# Fitting a nanobody to a charged helical surface

A helix rich in lysine, arginine and glutamate poses two chemical problems at once. Its charged groups need water or polar partners, while their hydrocarbon stems and nonpolar neighbours favor burial. The target here, a carboxymuconolactone decarboxylase family protein, presented such a surface to a series of variants of a 121-residue nanobody. All structures and binding outcomes described here were computed, not measured.

Target sequence: MSSTAVSPNMEKGLAFFRKHNPAAAQALEEKLGDFAPDLMRLVAEFPFGEMYGRDGLDPKLRQSATLSALACGGHENQLRIHIGIARSLGFTRDELVELFMQLAPYAGFPVTINAVLAVKDIYPDT

Starting nanobody: QVQLVESGGGVVQPGRSLRLSCAASGFTFEPELMGWYRQAPGKQRELVARIWIRDGSINYADSVKGRFTISRDNSKNTMYLQMNSLKPEDTAVYYCAALVETKPYKFTEYWGQGTQVTVSS

This is the structural model for those sequences.
């Protein structure tokens, strides 16, 4: 295990991740905690601790930018983690479908279909 | 106002035990974590032990595993650190801390003023 020193952003990032997608947080901590502890620290510290802690943008707007980047980049596993976070942040199923449909004219239908199907997998049927 | 007040520090011989207490007051929201951190002269502050409040999971620094036990008593709003088999390398100022979501998605950390633990022969 690397350094025992802990930054405030690491703990804030872990708190955010564990709050908004506890299953994904547990899984990633288990997979990376011993194997690549510095990567786990950096993931907690920067995207979750530093970036989501910034004031300048409504958290749902910030999450929308993240979701769009992950979908367009084809980062399926990370997209699914962040759909779970979006659900915890209060995105409805219909809002996420609209968000990903907005990508179609710019990123094409394969990106859009994959993202919408990920929403279907994560949101329970009503 | 949130206040964290440590007590129980002191000077002890190696192999002895101390129990630190952290009395917490003034929280409007339940903390996300509470923990004990220590800083020896000339060193960075380091994690000793923490409790994640939502699921009760606990993390210990490798250097204290098996010797220290963190706990809390919700009825008294107090967190404890039982420190057994103390070694000279445990000499440090010990701080309790809490991380609280004070606004949606904004986390504020609160720190006590610290209590000195000195382990010397």
């Amino acid at each position: 295990m690397s350094s025992t020193a802990v930054s405030p952003n690491m703990e804030k990032g872990l708190a955010f991740f564990r709050k908004h997608n506890p299953a994904a947080a547990q899984a990633l901590e288990e997979k990376l905690g011993d194997f690549a502890p510095d990567l786990m620290r950096l993931v907690a510290e920067f995207p979750f601790g530093e970036m989501y802690g910034r004031d300048g943008l409504d958290p749902k707007l910030r999450q929308s930018a993240t979701l769009s980047a992950l979908a367009c980049g084809g980062h399926e596993n990370q997209l699914r983690i962040h759909i779970g976070i979006a659900r915890s942040l209060g995105f409805t199923r219909d809002e996420l479908v609209e968000l990903f449909m907005q990508l179609a004219p710019y990123a094409g239908f394969p990106v859009t279909i994959n993202a919408v199907l990920a929403v279907k997998d994560i949101y329970p049927d009503t | 106002q949130v206040q964290l007040v440590e007590s129980g520090g002191g000077v002890v011989q190696p192999g002895r035990s101390l129990r630190l207490s952290c009395a917490a007051s003034g929280f409007t929201f339940e903390p996300e974590l509470m923990g004990w951190y220590r800083q020896a002269p000339g060193k960075q502050r380091e994690l000793v032990a923490r409790i994640w409040i939502r699921d009760g999971s606990i993390n210990y620094a490798d250097s204290v595993k098996g010797r220290f036990t963190i706990s809390r008593d919700n009825s008294k709003n107090t967190m404890y650190l039982q420190m057994n088999s103390l070694k000279p390398e445990d000499t440090a100022v010990y701080y309790c801390a809490a991380l609280v979501e004070t606004k949606p998605y904004k986390f504020t950390e609160y720190w006590g003023q610290g209590t000195q633990v000195t382990v010397s022969s």

Residues are numbered sequentially along each chain, not by an antibody convention. Each mutation was made in the parent, the best design up to that step.

## 1. Asp55 to Phe

With Asp55 to Phe in CDR2, the nanobody underperformed badly in silico. The aspartate had formed a salt bridge with target Arg18, which phenylalanine cannot do. Losing that pair was a plausible cause, although the variant could not be placed reliably on the target.

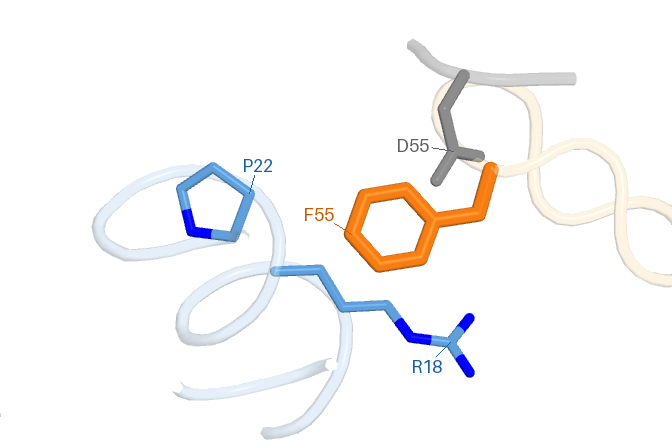
Binder Asp55 (gray) to Phe (orange), with target Arg18 and Pro22 in blue. Only one of the repeated predictions is pictured each time, with dashes for its possible hydrogen bonds; the text counts only contacts that most of the models share.

## 2. Trp52 to Tyr

The modelled interface deteriorated sharply on mutation of Trp52 to Tyr. This CDR2 tryptophan had lain across target Leu14, Ala15 and Arg18. No dependable binding arrangement emerged for the variant, suggesting that a smaller aromatic ring could not cover the same patch.

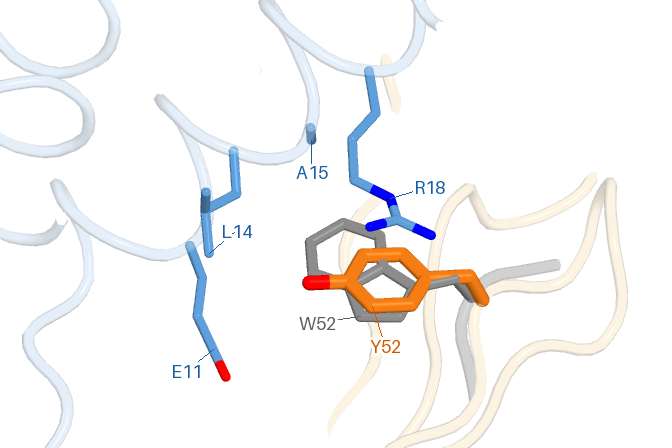
Trp52 to Tyr, overlaid on the parent's pose, with target Glu11, Leu14, Ala15 and Arg18.

## 3. Trp52 to Glu

Trp52 to Glu also greatly underperformed the parent in silico. Glutamate might in principle have paired with target Arg18, but it offered little nonpolar surface for Leu14 and Ala15. The variant's position was uncertain, so this explanation remained an inference.

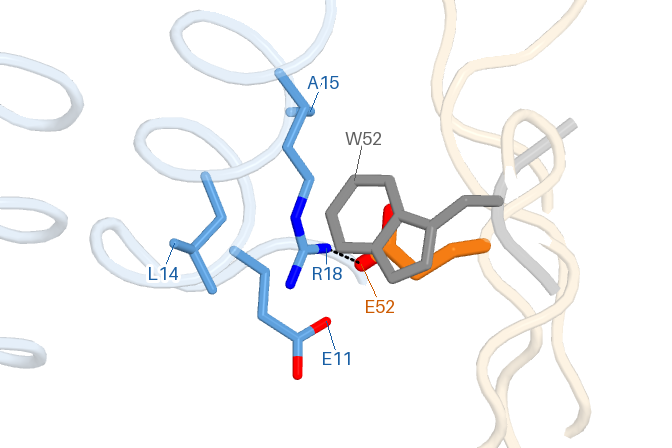
Trp52 to Glu beside target Glu11, Leu14, Ala15 and Arg18.

## 4. Tyr105 to Gly

Tyr105 to Gly in CDR3 improved the modelled interface, and the variant became the parent. Tyrosine had rested against target Phe16, Pro59 and Leu89, whereas glycine only grazed these residues, His20 and Tyr52. Binder Glu32 also lost contact with target Ala15, and binder Glu109 lost its salt bridge to target Lys12.

These losses did not explain the gain. Glycine allows backbone angles that other residues disfavor, so it may have let the loop settle with less strain.

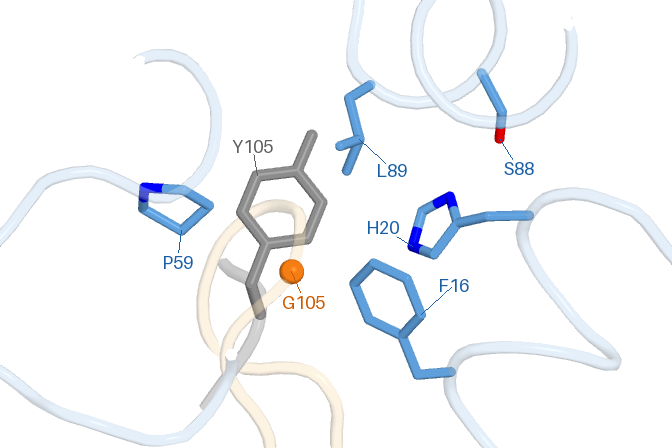
Tyr105 to Gly with target Phe16, His20, Pro59, Ser88 and Leu89.

## 5. Arg54 to Asp

Arg54 to Asp in CDR2 performed about as well as the parent in silico and was not kept. Arginine had placed a positive charge near target Lys19, while aspartate formed a salt bridge with target Arg18. Any benefit may have been offset, since binder Ser57 lost its hydrogen bond to that arginine and binder Leu33 lost contact with target Glu11.

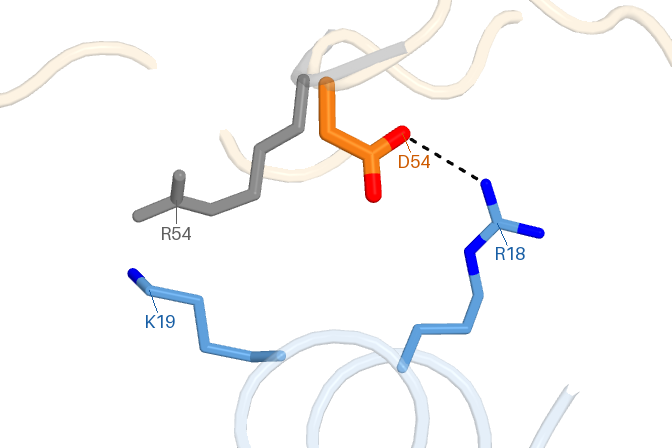
Arg54 to Asp near target Arg18 and Lys19.

## 6. Glu109 to Asp

Shortening Glu109 to Asp in CDR3 left the modelled interface no better or worse, and the parent stood. Glutamate had leaned against target Pro8 and Lys12, whereas aspartate formed a salt bridge with the lysine. Binder Leu33 meanwhile lost contact with target Glu11, so the gains and losses perhaps cancelled.

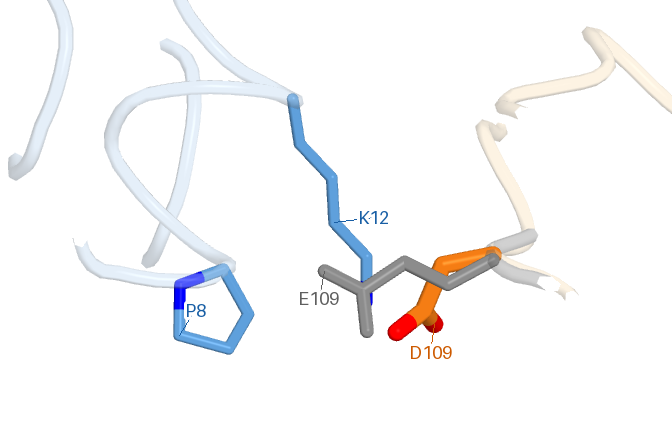
Glu109 to Asp with target Pro8 and Lys12.

## 7. Leu99 to Ile

The variant carrying Leu99 to Ile outperformed the parent in silico and replaced it. Both isomers at this CDR3 position lay against target Glu11 and Lys12, but binder Phe107 now also reached target His20. Isoleucine branches closer to the backbone, which may have adjusted how the loop presented the phenylalanine ring.

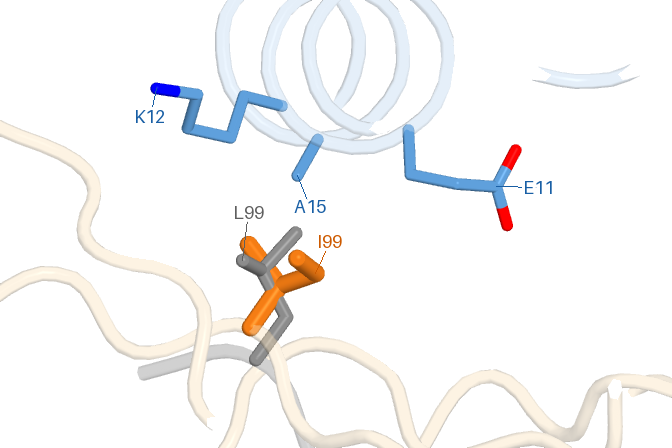
Leu99 to Ile beside target Glu11, Lys12 and Ala15.

## 8. Phe107 to His

Phe107 to His in CDR3 underperformed in silico. Histidine kept the contacts with target Lys12, Ala15 and Phe16 but lost those with Lys19 and His20. Its smaller, more polar ring was probably a poorer match for a surface built largely from lysine stems, a methyl group and aromatic rings.

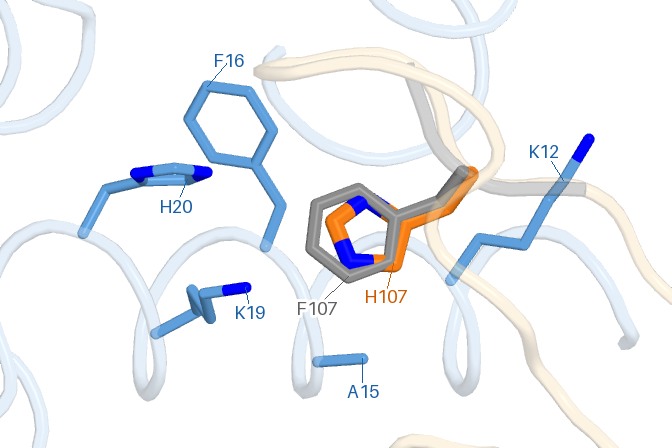
Phe107 to His among target Lys12, Ala15, Phe16, Lys19 and His20.

## 9. Arg54 to Gly

Arg54 to Gly made no appreciable difference in silico and was set aside. It removed the like charge near target Lys19, but glycine made no lasting contact, and binder Glu101 no longer nestled against that lysine. Together with step 5, this suggested that position 54 contributed little overall.

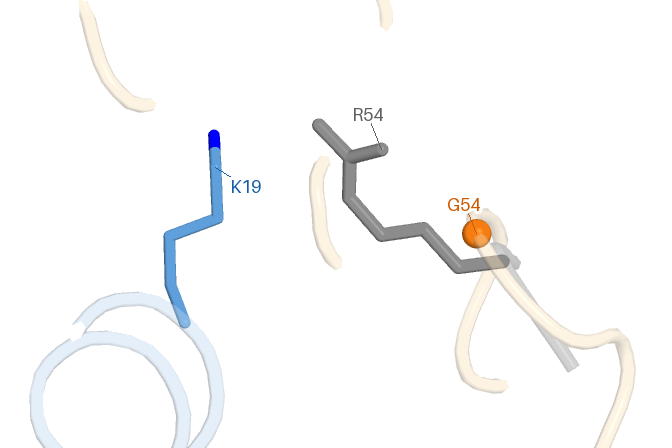
Arg54 to Gly with target Lys19.

## 10. Gly105 to Pro

A large deterioration of the modelled interface followed Gly105 to Pro. Proline pressed against target Phe16 and Pro59, which glycine had only brushed. However, binder Glu32 lost its packing and salt bridge with target Lys19, and binder Glu101 lost its hydrogen bond to target His20. Proline's constrained backbone may have distorted CDR3, consistent with flexibility mattering more here than local packing.

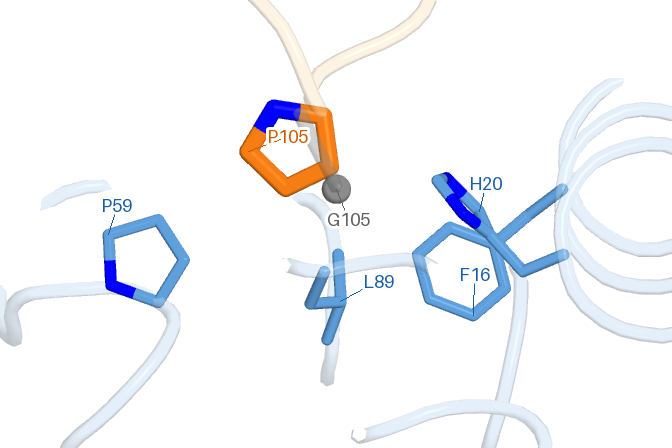
Gly105 to Pro near target Phe16, His20, Pro59 and Leu89.

## 11. Glu109 to Ile

Glu109 to Ile roughly matched the parent in silico and was not carried forward. In this parent, glutamate both touched target Pro8 and Lys12 and formed a salt bridge with the lysine. Isoleucine merely skimmed them. The bridge apparently added little, as can happen when water competes for both charges.

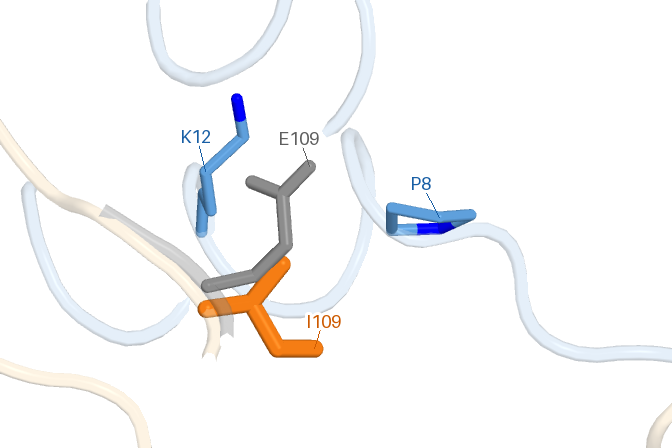
Glu109 to Ile beside target Pro8 and Lys12.

## 12. Trp52 to Gly

Trp52 to Gly underperformed by a wide margin in silico. Glycine kept no stable contact where the indole had covered target Leu14, Ala15 and Arg18. Binder Arg50 gained packing against target Glu11, but binder Tyr37 lost its contacts with target Val6 and Glu11, including a hydrogen bond to the latter. The tryptophan therefore seemed to help seat the framework as well.

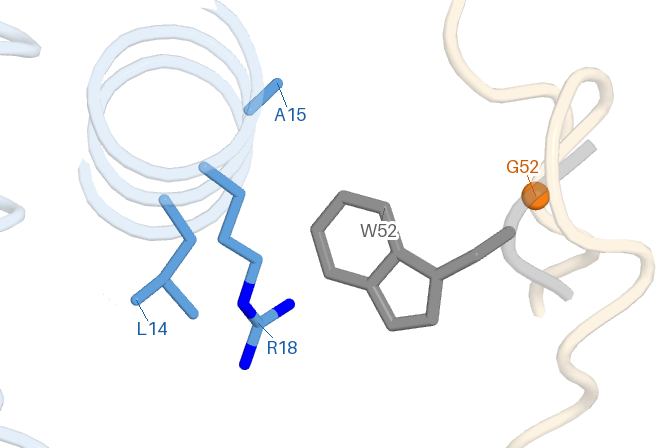
Trp52 to Gly with target Leu14, Ala15 and Arg18.

## 13. Arg50 to Phe

The modelled interface held level after Arg50 to Phe in CDR2, so the parent was retained. The salt bridge to target Glu11 gave way to packing against the same residue, and binder Phe107 gained a backbone hydrogen bond to target Lys12. In exchange, binder Tyr37 and Arg45 lost their contacts with target Val6, and binder Ser57 lost its hydrogen bond to target Arg18. The trade appeared roughly even.

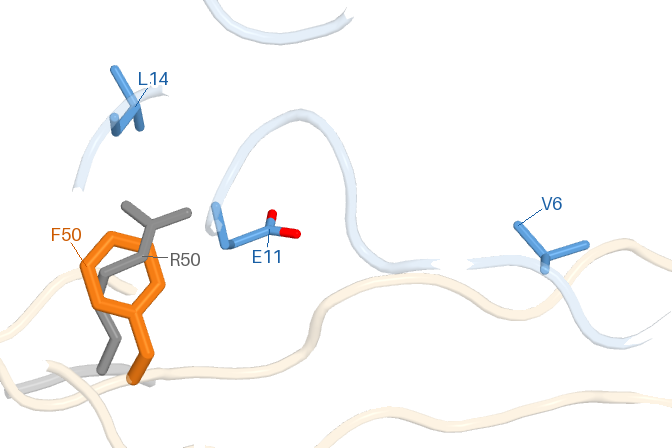
Arg50 to Phe near target Val6, Glu11 and Leu14.

## 14. Pro104 to Ser

Pro104 to Ser in CDR3 made the modelled interface deteriorate severely. Proline had only lightly touched target Pro59 and Leu89, and serine still grazed Pro59, so direct contacts explained little. As in step 10, binder Glu32 disengaged from target Lys19 and binder Glu101 lost its hydrogen bond to target His20. This proline probably served to shape the loop.

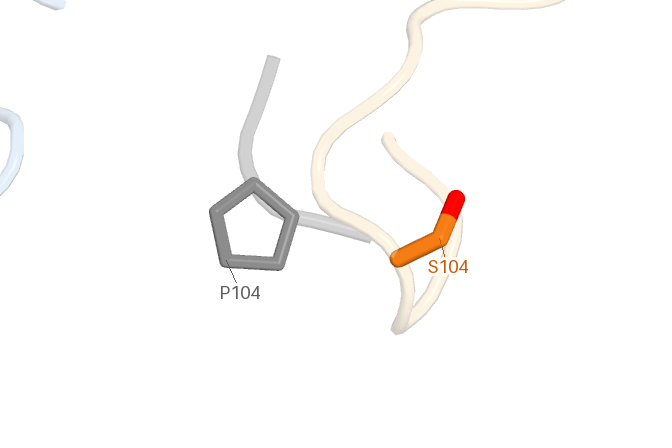
Pro104 to Ser, with the parent overlaid on the variant's pose and no target residue near enough to draw.

## 15. Phe107 to Glu

With Phe107 to Glu, the nanobody heavily underperformed its parent in silico. Glutamate retained contact with target Lys12 and Phe16 but not Ala15, Lys19 or His20. Binder Ile99 now reached target Ala15, while binder Lys103 lost its salt bridge to target Asp58. Despite the neighbouring lysines, this site seemed to favor nonpolar bulk over an opposite charge.

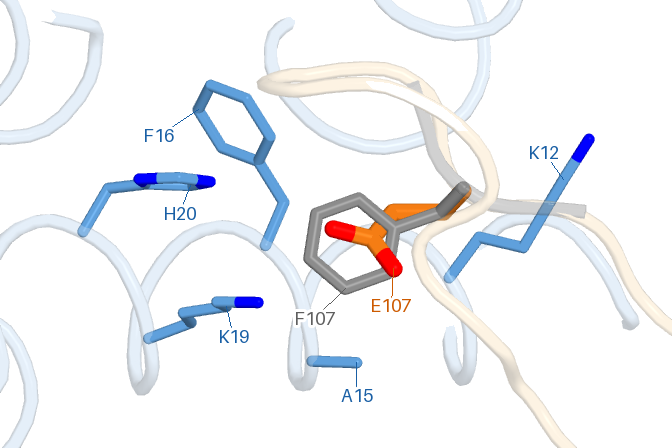
Phe107 to Glu among target Lys12, Ala15, Phe16, Lys19 and His20.

## 16. Glu109 to Asp

Glu109 to Asp, now made alongside Ile99, improved the modelled interface and was kept. Aspartate preserved the packing and salt bridge with target Lys12 and gave up contact with target Pro8, which alone did not explain the gain. The same mutation had been neutral in step 6, whose parent differed only in having Leu99. The shorter acid may therefore have suited the loop geometry that came with isoleucine.

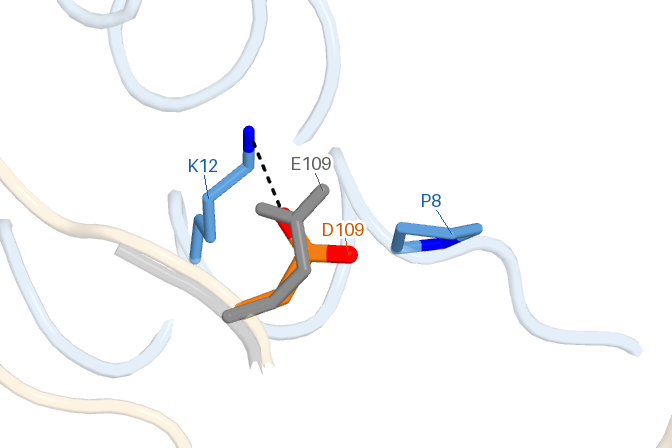
Glu109 to Asp next to target Pro8 and Lys12.

## What this target wants from a binder

The best design combined Tyr105 to Gly, Leu99 to Ile and Glu109 to Asp. It far outperformed the starting nanobody in silico, and its interface was predicted with confidence.

Final nanobody: QVQLVESGGGVVQPGRSLRLSCAASGFTFEPELMGWYRQAPGKQRELVARIWIRDGSINYADSVKGRFTISRDNSKNTMYLQMNSLKPEDTAVYYCAAIVETKPGKFTDYWGQGTQVTVSS

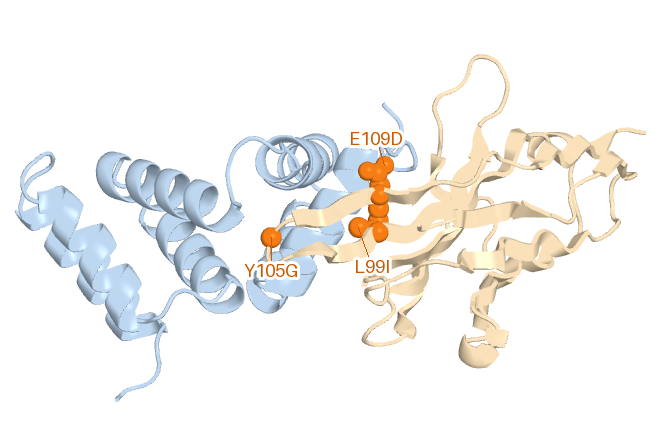
The final complex, with the target pale blue, the binder pale orange and side chains that differ from the start as orange spheres.

The predictions favored large aromatic side chains against the helix: binder Trp52 over target Leu14, Ala15 and Arg18, and binder Phe107 among target Lys12, Ala15, Phe16, Lys19 and His20. Around them, binder acids met the target's positive charges, with Asp55 pairing with Arg18, Glu32 and Glu101 with Lys19, and Asp109 with Lys12. The binder's framework also hydrogen-bonded to target Thr4, Val6 and Glu11, and its Lys103 and Lys106 paired with target Asp58 and Asp55. Of these polar binder positions, only 55 and 109 were varied.

In CDR3, the predictions favored branched Ile99, rigid Pro104 beside flexible Gly105, and the short acid at 109 once Ile99 was present. Binder positions 50 and 54 tolerated the replacements tried. The models argued against smaller or more polar residues at 52 and 107, a hydrophobic replacement for the acid at 55, loss of the proline at 104, and bulk or rigidity at 105.